# Fitting a nanobody to a Mesotoga nucleotidyl transferase domain protein

The problem at this site was to cover exposed hydrophobic side chains on a helix while also accommodating nearby arginines and a polar, acidic loop. The target was a polymerase nucleotidyl transferase domain-containing protein from Mesotoga, and the binder was a nanobody. All structures and binding outcomes here were predicted, not measured.

Target sequence: MQSLDKILSVLKDEMPYFRLRYQIESLRVFGSYARGEQNKESDLDLLVRFEENANLTLIDYIDLRNELSSLLSVKIDLVDESTLKPLIGEHILREAIEI

Starting nanobody: QVQLQESGGGLVQAGGSLRLSCAASGRSFIVLPAGWYRQAPGKEREFVATINLGGNANYADSVKGRFTISRDNAKNTVYLQMNSLKPEDTAVYYCAAVIQLPPRRPGQLPPPKLYWGQGTQVTVSS

Here is the predicted structure of the unmutated complex.
């Protein structure tokens, strides 16, 4: 189980690659890892916002999640910010930690 | 072996313009999502602009409306046109590209990889 600080450091180092490869505007950690409540079975919750004119396929999205899971050696729950409903989205955005 | 080489940097007065170029050289490379980053002294490297396969661009807020990224696929070159330059634009500008190499052996597609250029200095005097 990796600490939030280590996860953020690894992601920060790789962010130029992910931004270019997957048209990412921002990536944030939320959920149990952001609150310090994670355990061995916790998924890492990541909130992604893509560039306005991104043209990703569903396969690209799956590839992104898989690459992140491999990089961090943890199961990734990847949420697209554009799909958030207003009330749930507000709570997530308040706790999210930007990379 | 793919190499990225920047050119076009230099000294310019505030309000002026520069055009940076990034030429990718090598025999077998495919598809370049590409971009520009910059690093001012004592600061972290920061995102400037990206251009995807379809030619769609995205920019940092600090450069929107002043900078334009474009590409010429026939020349394997990415450009950054910088207009209305300000002293705060002073930095080393780095070209970056994600490059997919063709497989050397059947069934062995190498993963895409990030490449950086060596950087070109842009200095904007007041």
């Amino acid at each position: 189980m990796q600490s939030l600080d280590k996860i953020l450091s690894v992601l920060k180092d790789e962010m130029p690659y992910f931004r270019l490869r997957y048209q990412i505007e921002s990536l944030r950690v939320f959920g149990s890892y952001a609150r310090g409540e994670q355990n061995k079975e916790s998924d890492l919750d990541l909130l992604v916002r893509f560039e306005e004119n991104a043209n990703l396929t569903l396969i690209d999205y799956i590839d992104l999640r898989n690459e992140l899971s491999s990089l961090l050696s943890v199961k990734i729950d990847l949420v697209d910010e554009s799909t958030l409903k207003p009330l749930i989205g507000e709570h997530i955005l308040r706790e999210a930690i930007e990379i | 072996q793919v190499q990225l080489q920047e050119s076009g940097g230099g000294l310019v007065q505030a309000g002026g313009s520069l055009r940076l170029s990034c030429a990718a050289s090598g025999r077998s490379f495919i598809v370049l999502p590409a971009g520009w980053y910059r690093q001012a002294p004592g600061k972290e490297r920061e995102f400037v602009a990206t251009i995807n396969l379809g030619g769609n661009a995205n920019y940092a807020d600090s450069v929107k409306g002043r900078f334009t990224i474009s590409r010429d696929n026939a020349k394997n070159t990415v450009y950054l046109q910088m207009n209305s330059l300000k002293p705060e634009d002073t930095a080393v500008y780095y070209c970056a590209a994600v490059i997919q190499l063709p497989p050397r052996r059947p069934g062995q597609l190498p993963p895409p990889k990030l490449y950086w250029g060596q950087g070109t200095q842009v200095t904007v005097s007041s």

Numbering is sequential along each chain, not an antibody scheme. Initially, binder residues Pro33, Tyr37, Phe47, Val98, Leu114 and Trp116 covered the target helix between Pro16 and Arg21. In the binder's CDR2, Ala57 and Asn58 met the target loop at Asn53 and Glu51.

## Step 1: T50K

Basically, T50K pushed predicted binding nowhere. Thr50 in CDR2 had only grazed target Leu20 and Glu51. Lysine packed against both, formed a salt bridge with Glu51 and hydrogen-bonded to the target backbone at Arg19 and Ile24. It also lay against positively charged Arg19, which may have cancelled those gains. Threonine stayed.

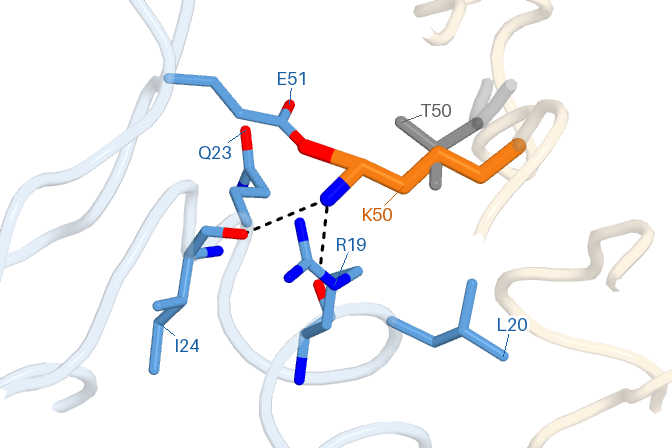
T50K, with the old side chain gray, the new one orange, and target Arg19, Leu20, Ile24 and Glu51 blue. Each close-up shows one of several predicted models, with close polar atoms joined by dashes; the text follows the consensus of the predictions, so the two can differ.

## Step 2: N58R

Against the working design, N58R lost heavily on predicted binding. Asn58 in CDR2 had rested against target Glu51, so arginine might seem a natural charge partner. Yet the variant could not be placed reliably on the target, perhaps because the long side chain did not fit beside the loop.

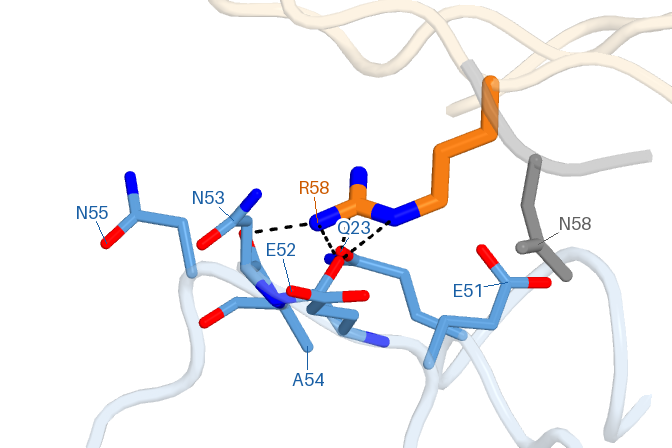
N58R beside target Glu51, Glu52 and Asn53.

## Step 3: G35E

Bearing G35E, the nanobody was predicted to bind far less strongly. Gly35 in CDR1 had sat just within reach of target Leu20, and no dependable binding mode emerged with glutamate. The swap probably forced bulk and charge into a tight, hydrophobic space.

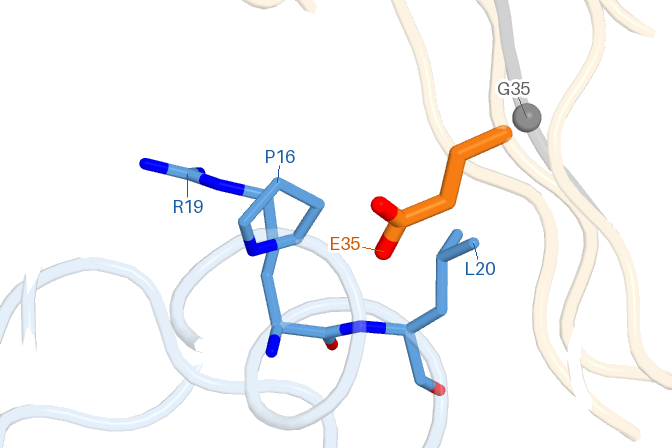
G35E laid onto the earlier design's pose, near target Pro16, Arg19 and Leu20.

## Step 4: T50Q

Per the model, T50Q lowered affinity. Threonine's light contact with target Leu20 and Glu51 gave way to an uncertain complex. Since lysine had been tolerated, length alone was an unlikely cause. Glutamine may have added bulk without a compensating salt bridge.

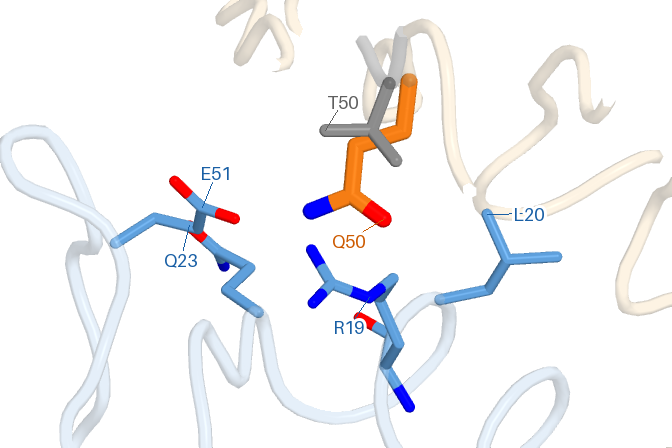
T50Q among target Arg19, Leu20, Gln23 and Glu51.

## Step 5: L114V

Under L114V, computed affinity moved downward. Leu114 in CDR3 had lain across target Pro16 and Tyr17, whose rings offer a good surface for an aliphatic side chain. The valine variant had no well-defined placement, possibly because its shorter side chain covered those rings poorly.

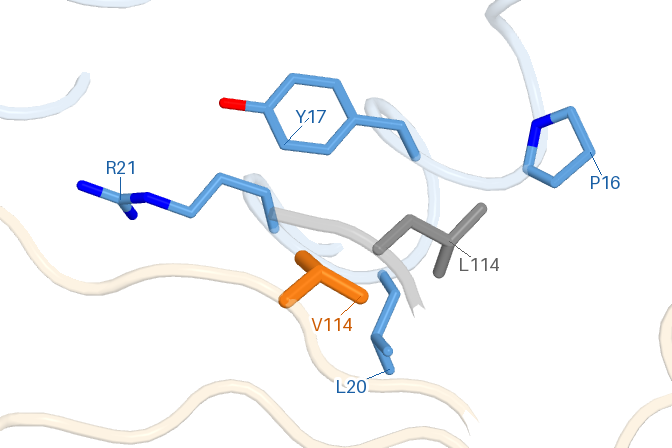
L114V facing target Pro16 and Tyr17.

## Step 6: N56S

N56S was about neutral for predicted binding. Both residues at this CDR2 position merely brushed target Asn53, so there seemed little side-chain contact to lose. The backbone hydrogen bond from binder Ala57 to Asn53 disappeared without an evident cost. The working design kept asparagine.

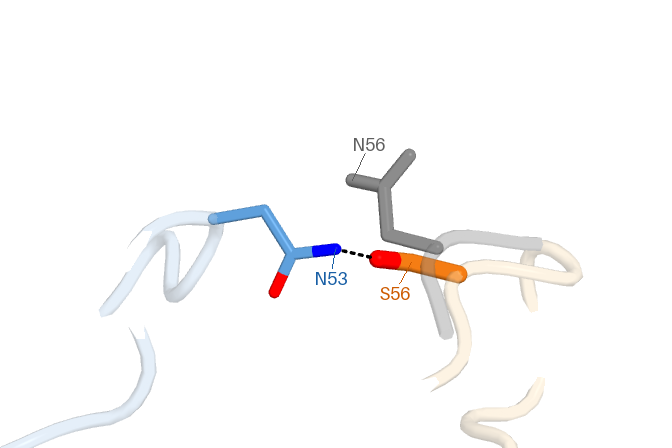
N56S next to target Asn53.

## Step 7: P102G

P102G pushed predicted binding upward and entered the working design. Neither proline nor glycine at this CDR3 position made steady contact with the target. Elsewhere, binder Asn52 gained a hydrogen bond to target Asn55 and binder Asn56 settled against the same residue, while binder Val98 left target Leu20.

Glycine frees a backbone that proline restricts, so a more flexible CDR3 may have let the nanobody seat differently. The contacts did not establish that mechanism.

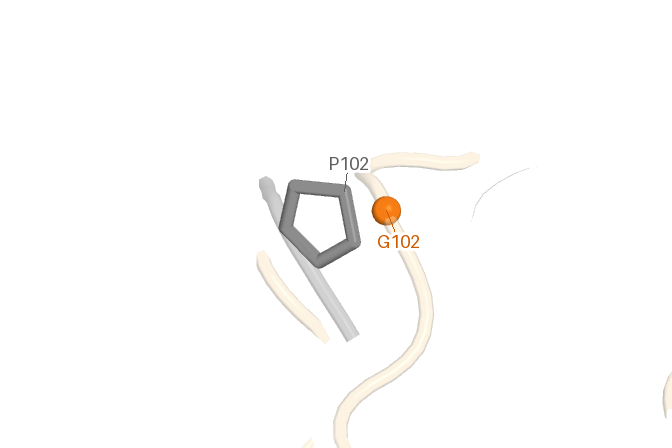
P102G, with no target residue close enough to be drawn.

## Step 8: P33I

Compared with the new working design, P33I lost on modelled binding. Pro33 in CDR1 had packed against target Leu20, and isoleucine also reached target Gln23. Binder Thr50 and Val98 gained helix contacts, but framework Tyr37 lost target Pro16 and Leu20, and framework Phe47 lost target Arg19. The larger side chain may have tilted the helix away from those aromatics.

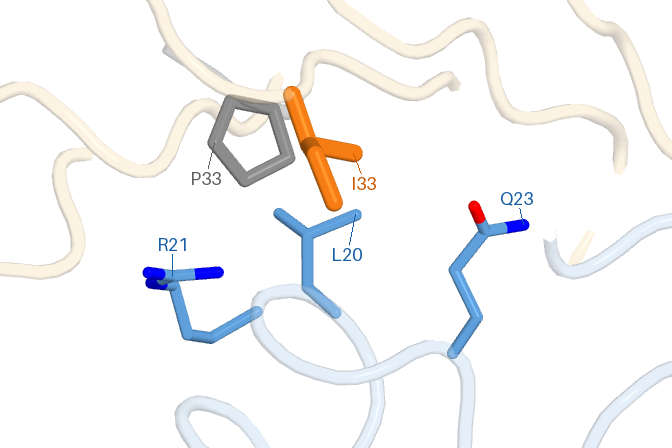
P33I beside target Leu20, Arg21 and Gln23.

## Step 9: A96G

With A96G, the nanobody was expected to bind much more weakly. Alanine and glycine alike, at the base of CDR3, only skimmed target Leu20. Despite some new contacts elsewhere, binder Tyr37, Phe47 and Asn52 lost their respective holds on target Pro16, Arg19 and Asn55. The alanine methyl plausibly supported the shape of the binding face.

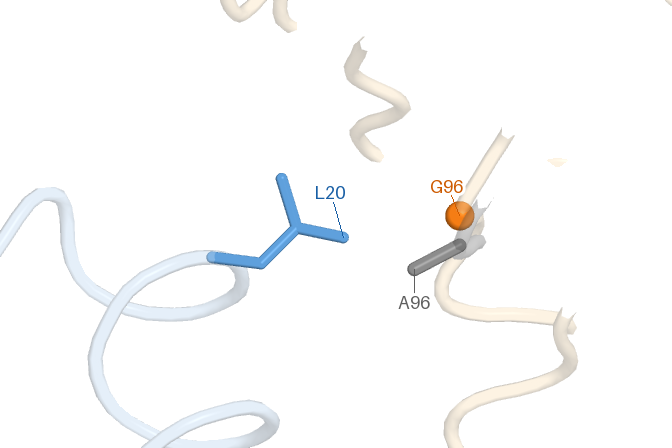
A96G near target Leu20.

## Step 10: L114I

According to the model, L114I cut affinity sharply. Isoleucine kept leucine's contacts with target Pro16 and Tyr17 and added Leu20, which binder Val98 also regained. However, binder Asn52 and Asn56 both let go of target Asn55. Branching closer to the backbone may have shifted the nanobody on the helix at the loop's expense.

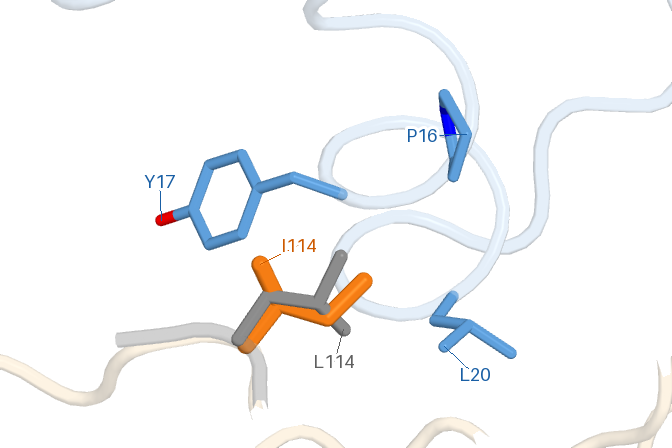
L114I facing target Pro16, Tyr17 and Leu20.

## Step 11: L114A

Under L114A, predicted affinity fell a long way, and no convincing complex formed. A lone methyl probably could not replace leucine's coverage of target Pro16 and Tyr17, consistent with the milder loss for valine.

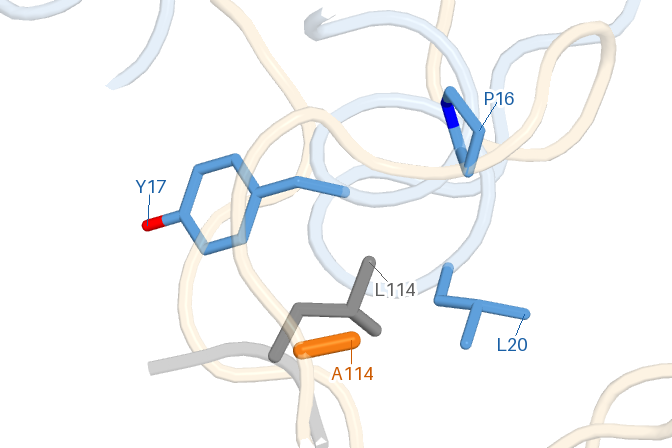
L114A laid onto the earlier design's pose, with target Pro16, Tyr17 and Leu20.

## Step 12: N58H

N58H was unfavorable for computed binding. In the working design, Asn58 packed against target Glu51 and Asn53 and hydrogen-bonded to the Asn53 backbone. Histidine kept Glu51 but bonded to target Glu25 instead, while neighboring CDR2 residues lost their contacts with target Gln23 and Asn55. The new bond apparently did not repay that disruption.

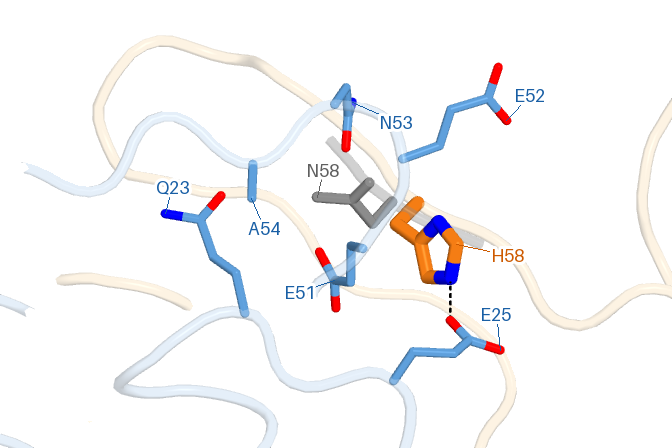
N58H among target Gln23, Glu25, Glu51 and Asn53.

## Step 13: N56W

Put simply, N56W drove predicted binding steeply downward. Binder Asn56 had been hydrogen-bonding to target Gln23 and the Asn53 backbone while resting on Asn55. Tryptophan only leaned on Asn53, and binder Asn52 and Ala57 lost their hydrogen bonds too. A bulky indole seemed a poor replacement for an amide bridging polar partners.

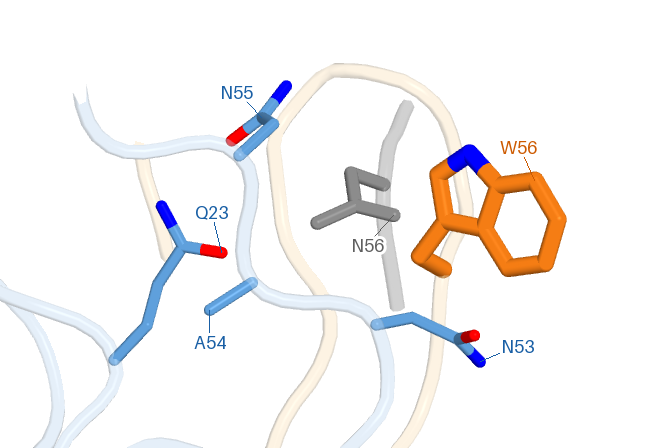
N56W beside target Gln23, Asn53 and Asn55.

## Step 14: A57T

Against the working design, A57T came out behind on predicted binding. This CDR2 residue kept its backbone hydrogen bond to target Asn53. However, binder Asn58 lost its own bond to that residue, and binder Asn52 and Asn56 lost target Asn55. Threonine's branched side chain may have nudged CDR2 out of alignment.

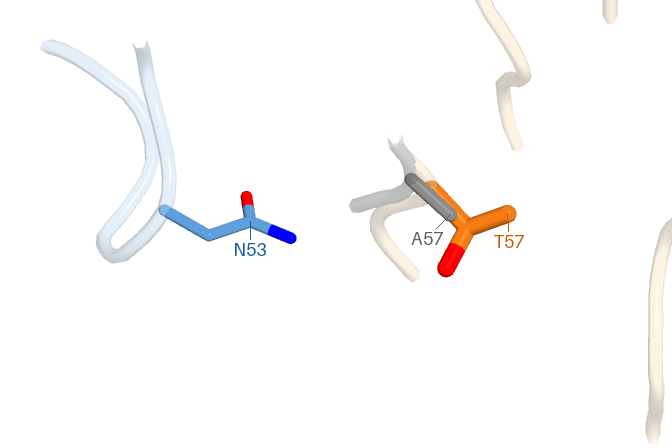
A57T next to target Asn53.

## Step 15: N58K

Carrying N58K, the nanobody bound far less strongly in the model. Asparagine's fit against target Glu51 and Asn53 was replaced by no trustworthy arrangement. Together with arginine, this suggested that nearby glutamates were not enough to make a long cation suit this position.

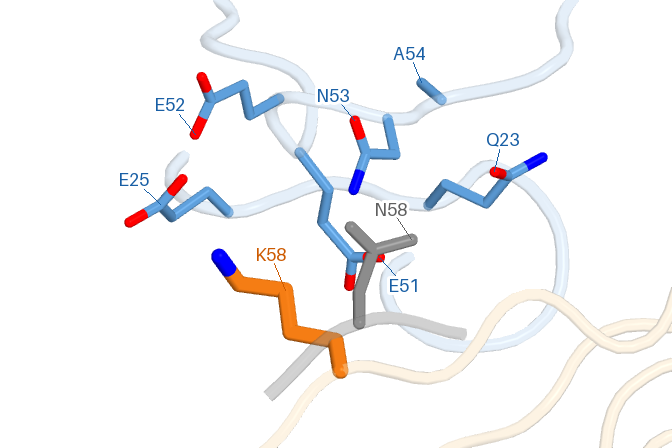
N58K near target Glu25, Glu51, Glu52 and Asn53.

## Step 16: N56T

Per the model, N56T greatly reduced affinity. Threonine touched target Asn53 but reproduced neither asparagine's hydrogen bonds nor its packing against target Asn55, probably for lack of the amide's reach. Serine had been tolerated, but that was before P102G, when this binder position was hardly engaged.

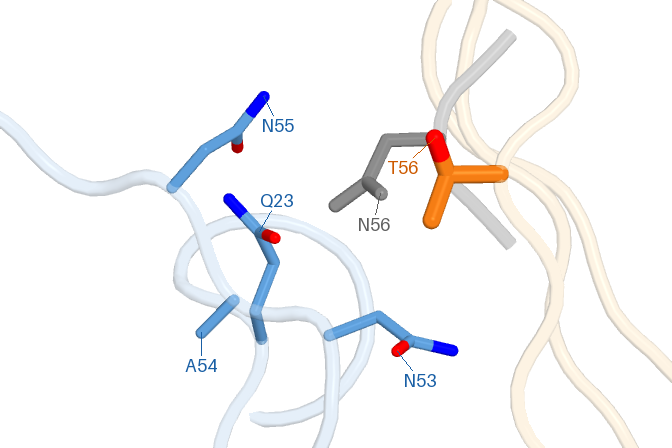
N56T with target Gln23, Asn53 and Asn55.

## Step 17: N58Y

Under N58Y, expected affinity declined. Tyrosine kept contact with target Glu51 but traded Asn53 for packing and a hydrogen bond at target Glu25. Binder Asn52 and Asn56 lost their hydrogen bonds to the target. Like histidine, the ring seemed to find a new partner at its neighbors' expense.

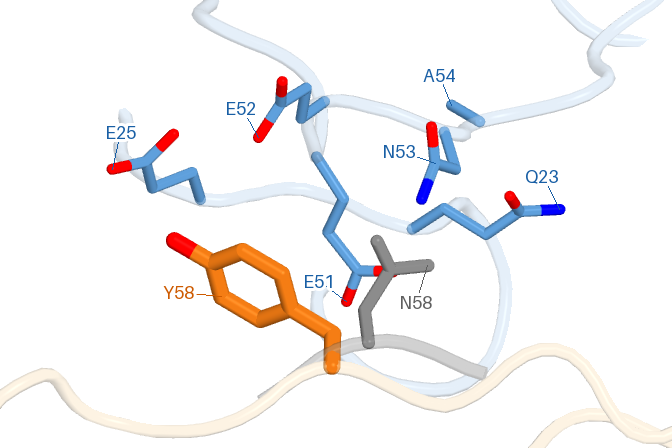
N58Y among target Glu25, Glu51 and Asn53.

## Step 18: P33A

P33A was favorable for predicted binding and joined P102G in the working design. Alanine preserved proline's contact with target Leu20, while binder Leu32 and Val98 gained packing against target Arg21. Given the loss with isoleucine, a smaller residue here may have let the helix settle more snugly.

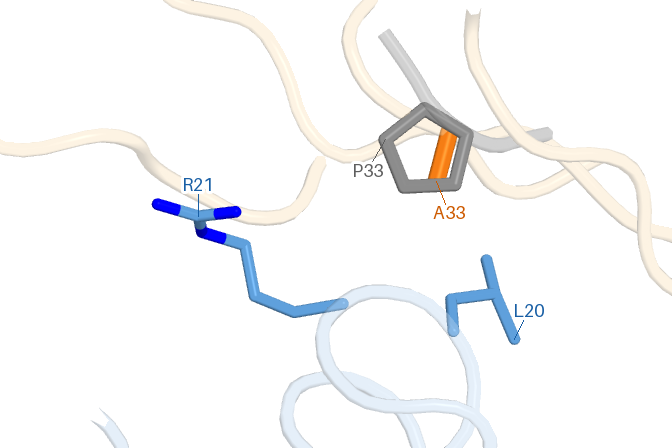
P33A beside target Leu20 and Arg21.

## Step 19: L114Y

Basically, L114Y sent modelled binding far downward. Where leucine had covered target Pro16 and Tyr17, tyrosine left the nanobody without a reliable position. Smaller, differently branched and larger residues had now all fared worse, suggesting that leucine's particular shape mattered.

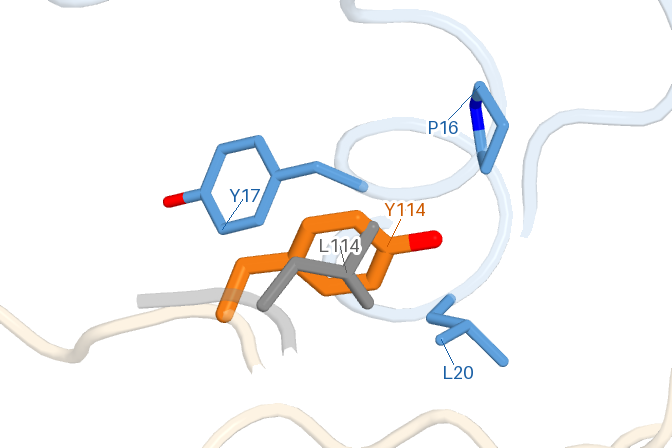
L114Y facing target Pro16, Tyr17 and Leu20.

## The final design

The best design combined P102G and P33A. Its predicted binding was far better than the starting nanobody's, with moderate confidence in the modelled interface.

Final sequence: QVQLQESGGGLVQAGGSLRLSCAASGRSFIVLAAGWYRQAPGKEREFVATINLGGNANYADSVKGRFTISRDNAKNTVYLQMNSLKPEDTAVYYCAAVIQLGPRRPGQLPPPKLYWGQGTQVTVSS

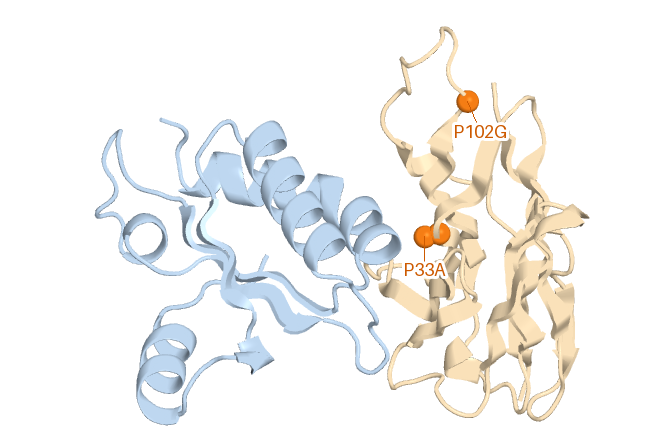
The whole final complex, with the target pale blue, the binder pale orange, and the P33A and P102G sites as orange spheres.

## What this target wanted from a binder

On the target helix, the predictions favored closely fitted nonpolar packing. Binder Leu114 covered target Pro16 and Tyr17, and framework aromatics Tyr37, Phe47 and Trp116 met target Pro16, Arg19 and Leu20. A small Ala33 on the binder suited target Leu20, with binder Leu32 and Val98 against target Arg21.

At the target loop, they favored compact amides. Binder Asn52, Asn56 and Asn58, helped by the Ala57 backbone, formed hydrogen bonds across target Asn53, Asn55 and nearby Gln23. Framework Lys64 added a salt bridge to target Glu52, though no swap tested it. Away from the main contacts, alanine was preferred at binder position 96 and glycine at 102.

The predictions argued against glutamate at binder position 35, glutamine at 50, branched bulk at 33 or 57, long cations or rings at 58, and replacing Leu114 or an engaged Asn56. Extra contacts on one patch generally did not help when the nanobody lost its fit on another.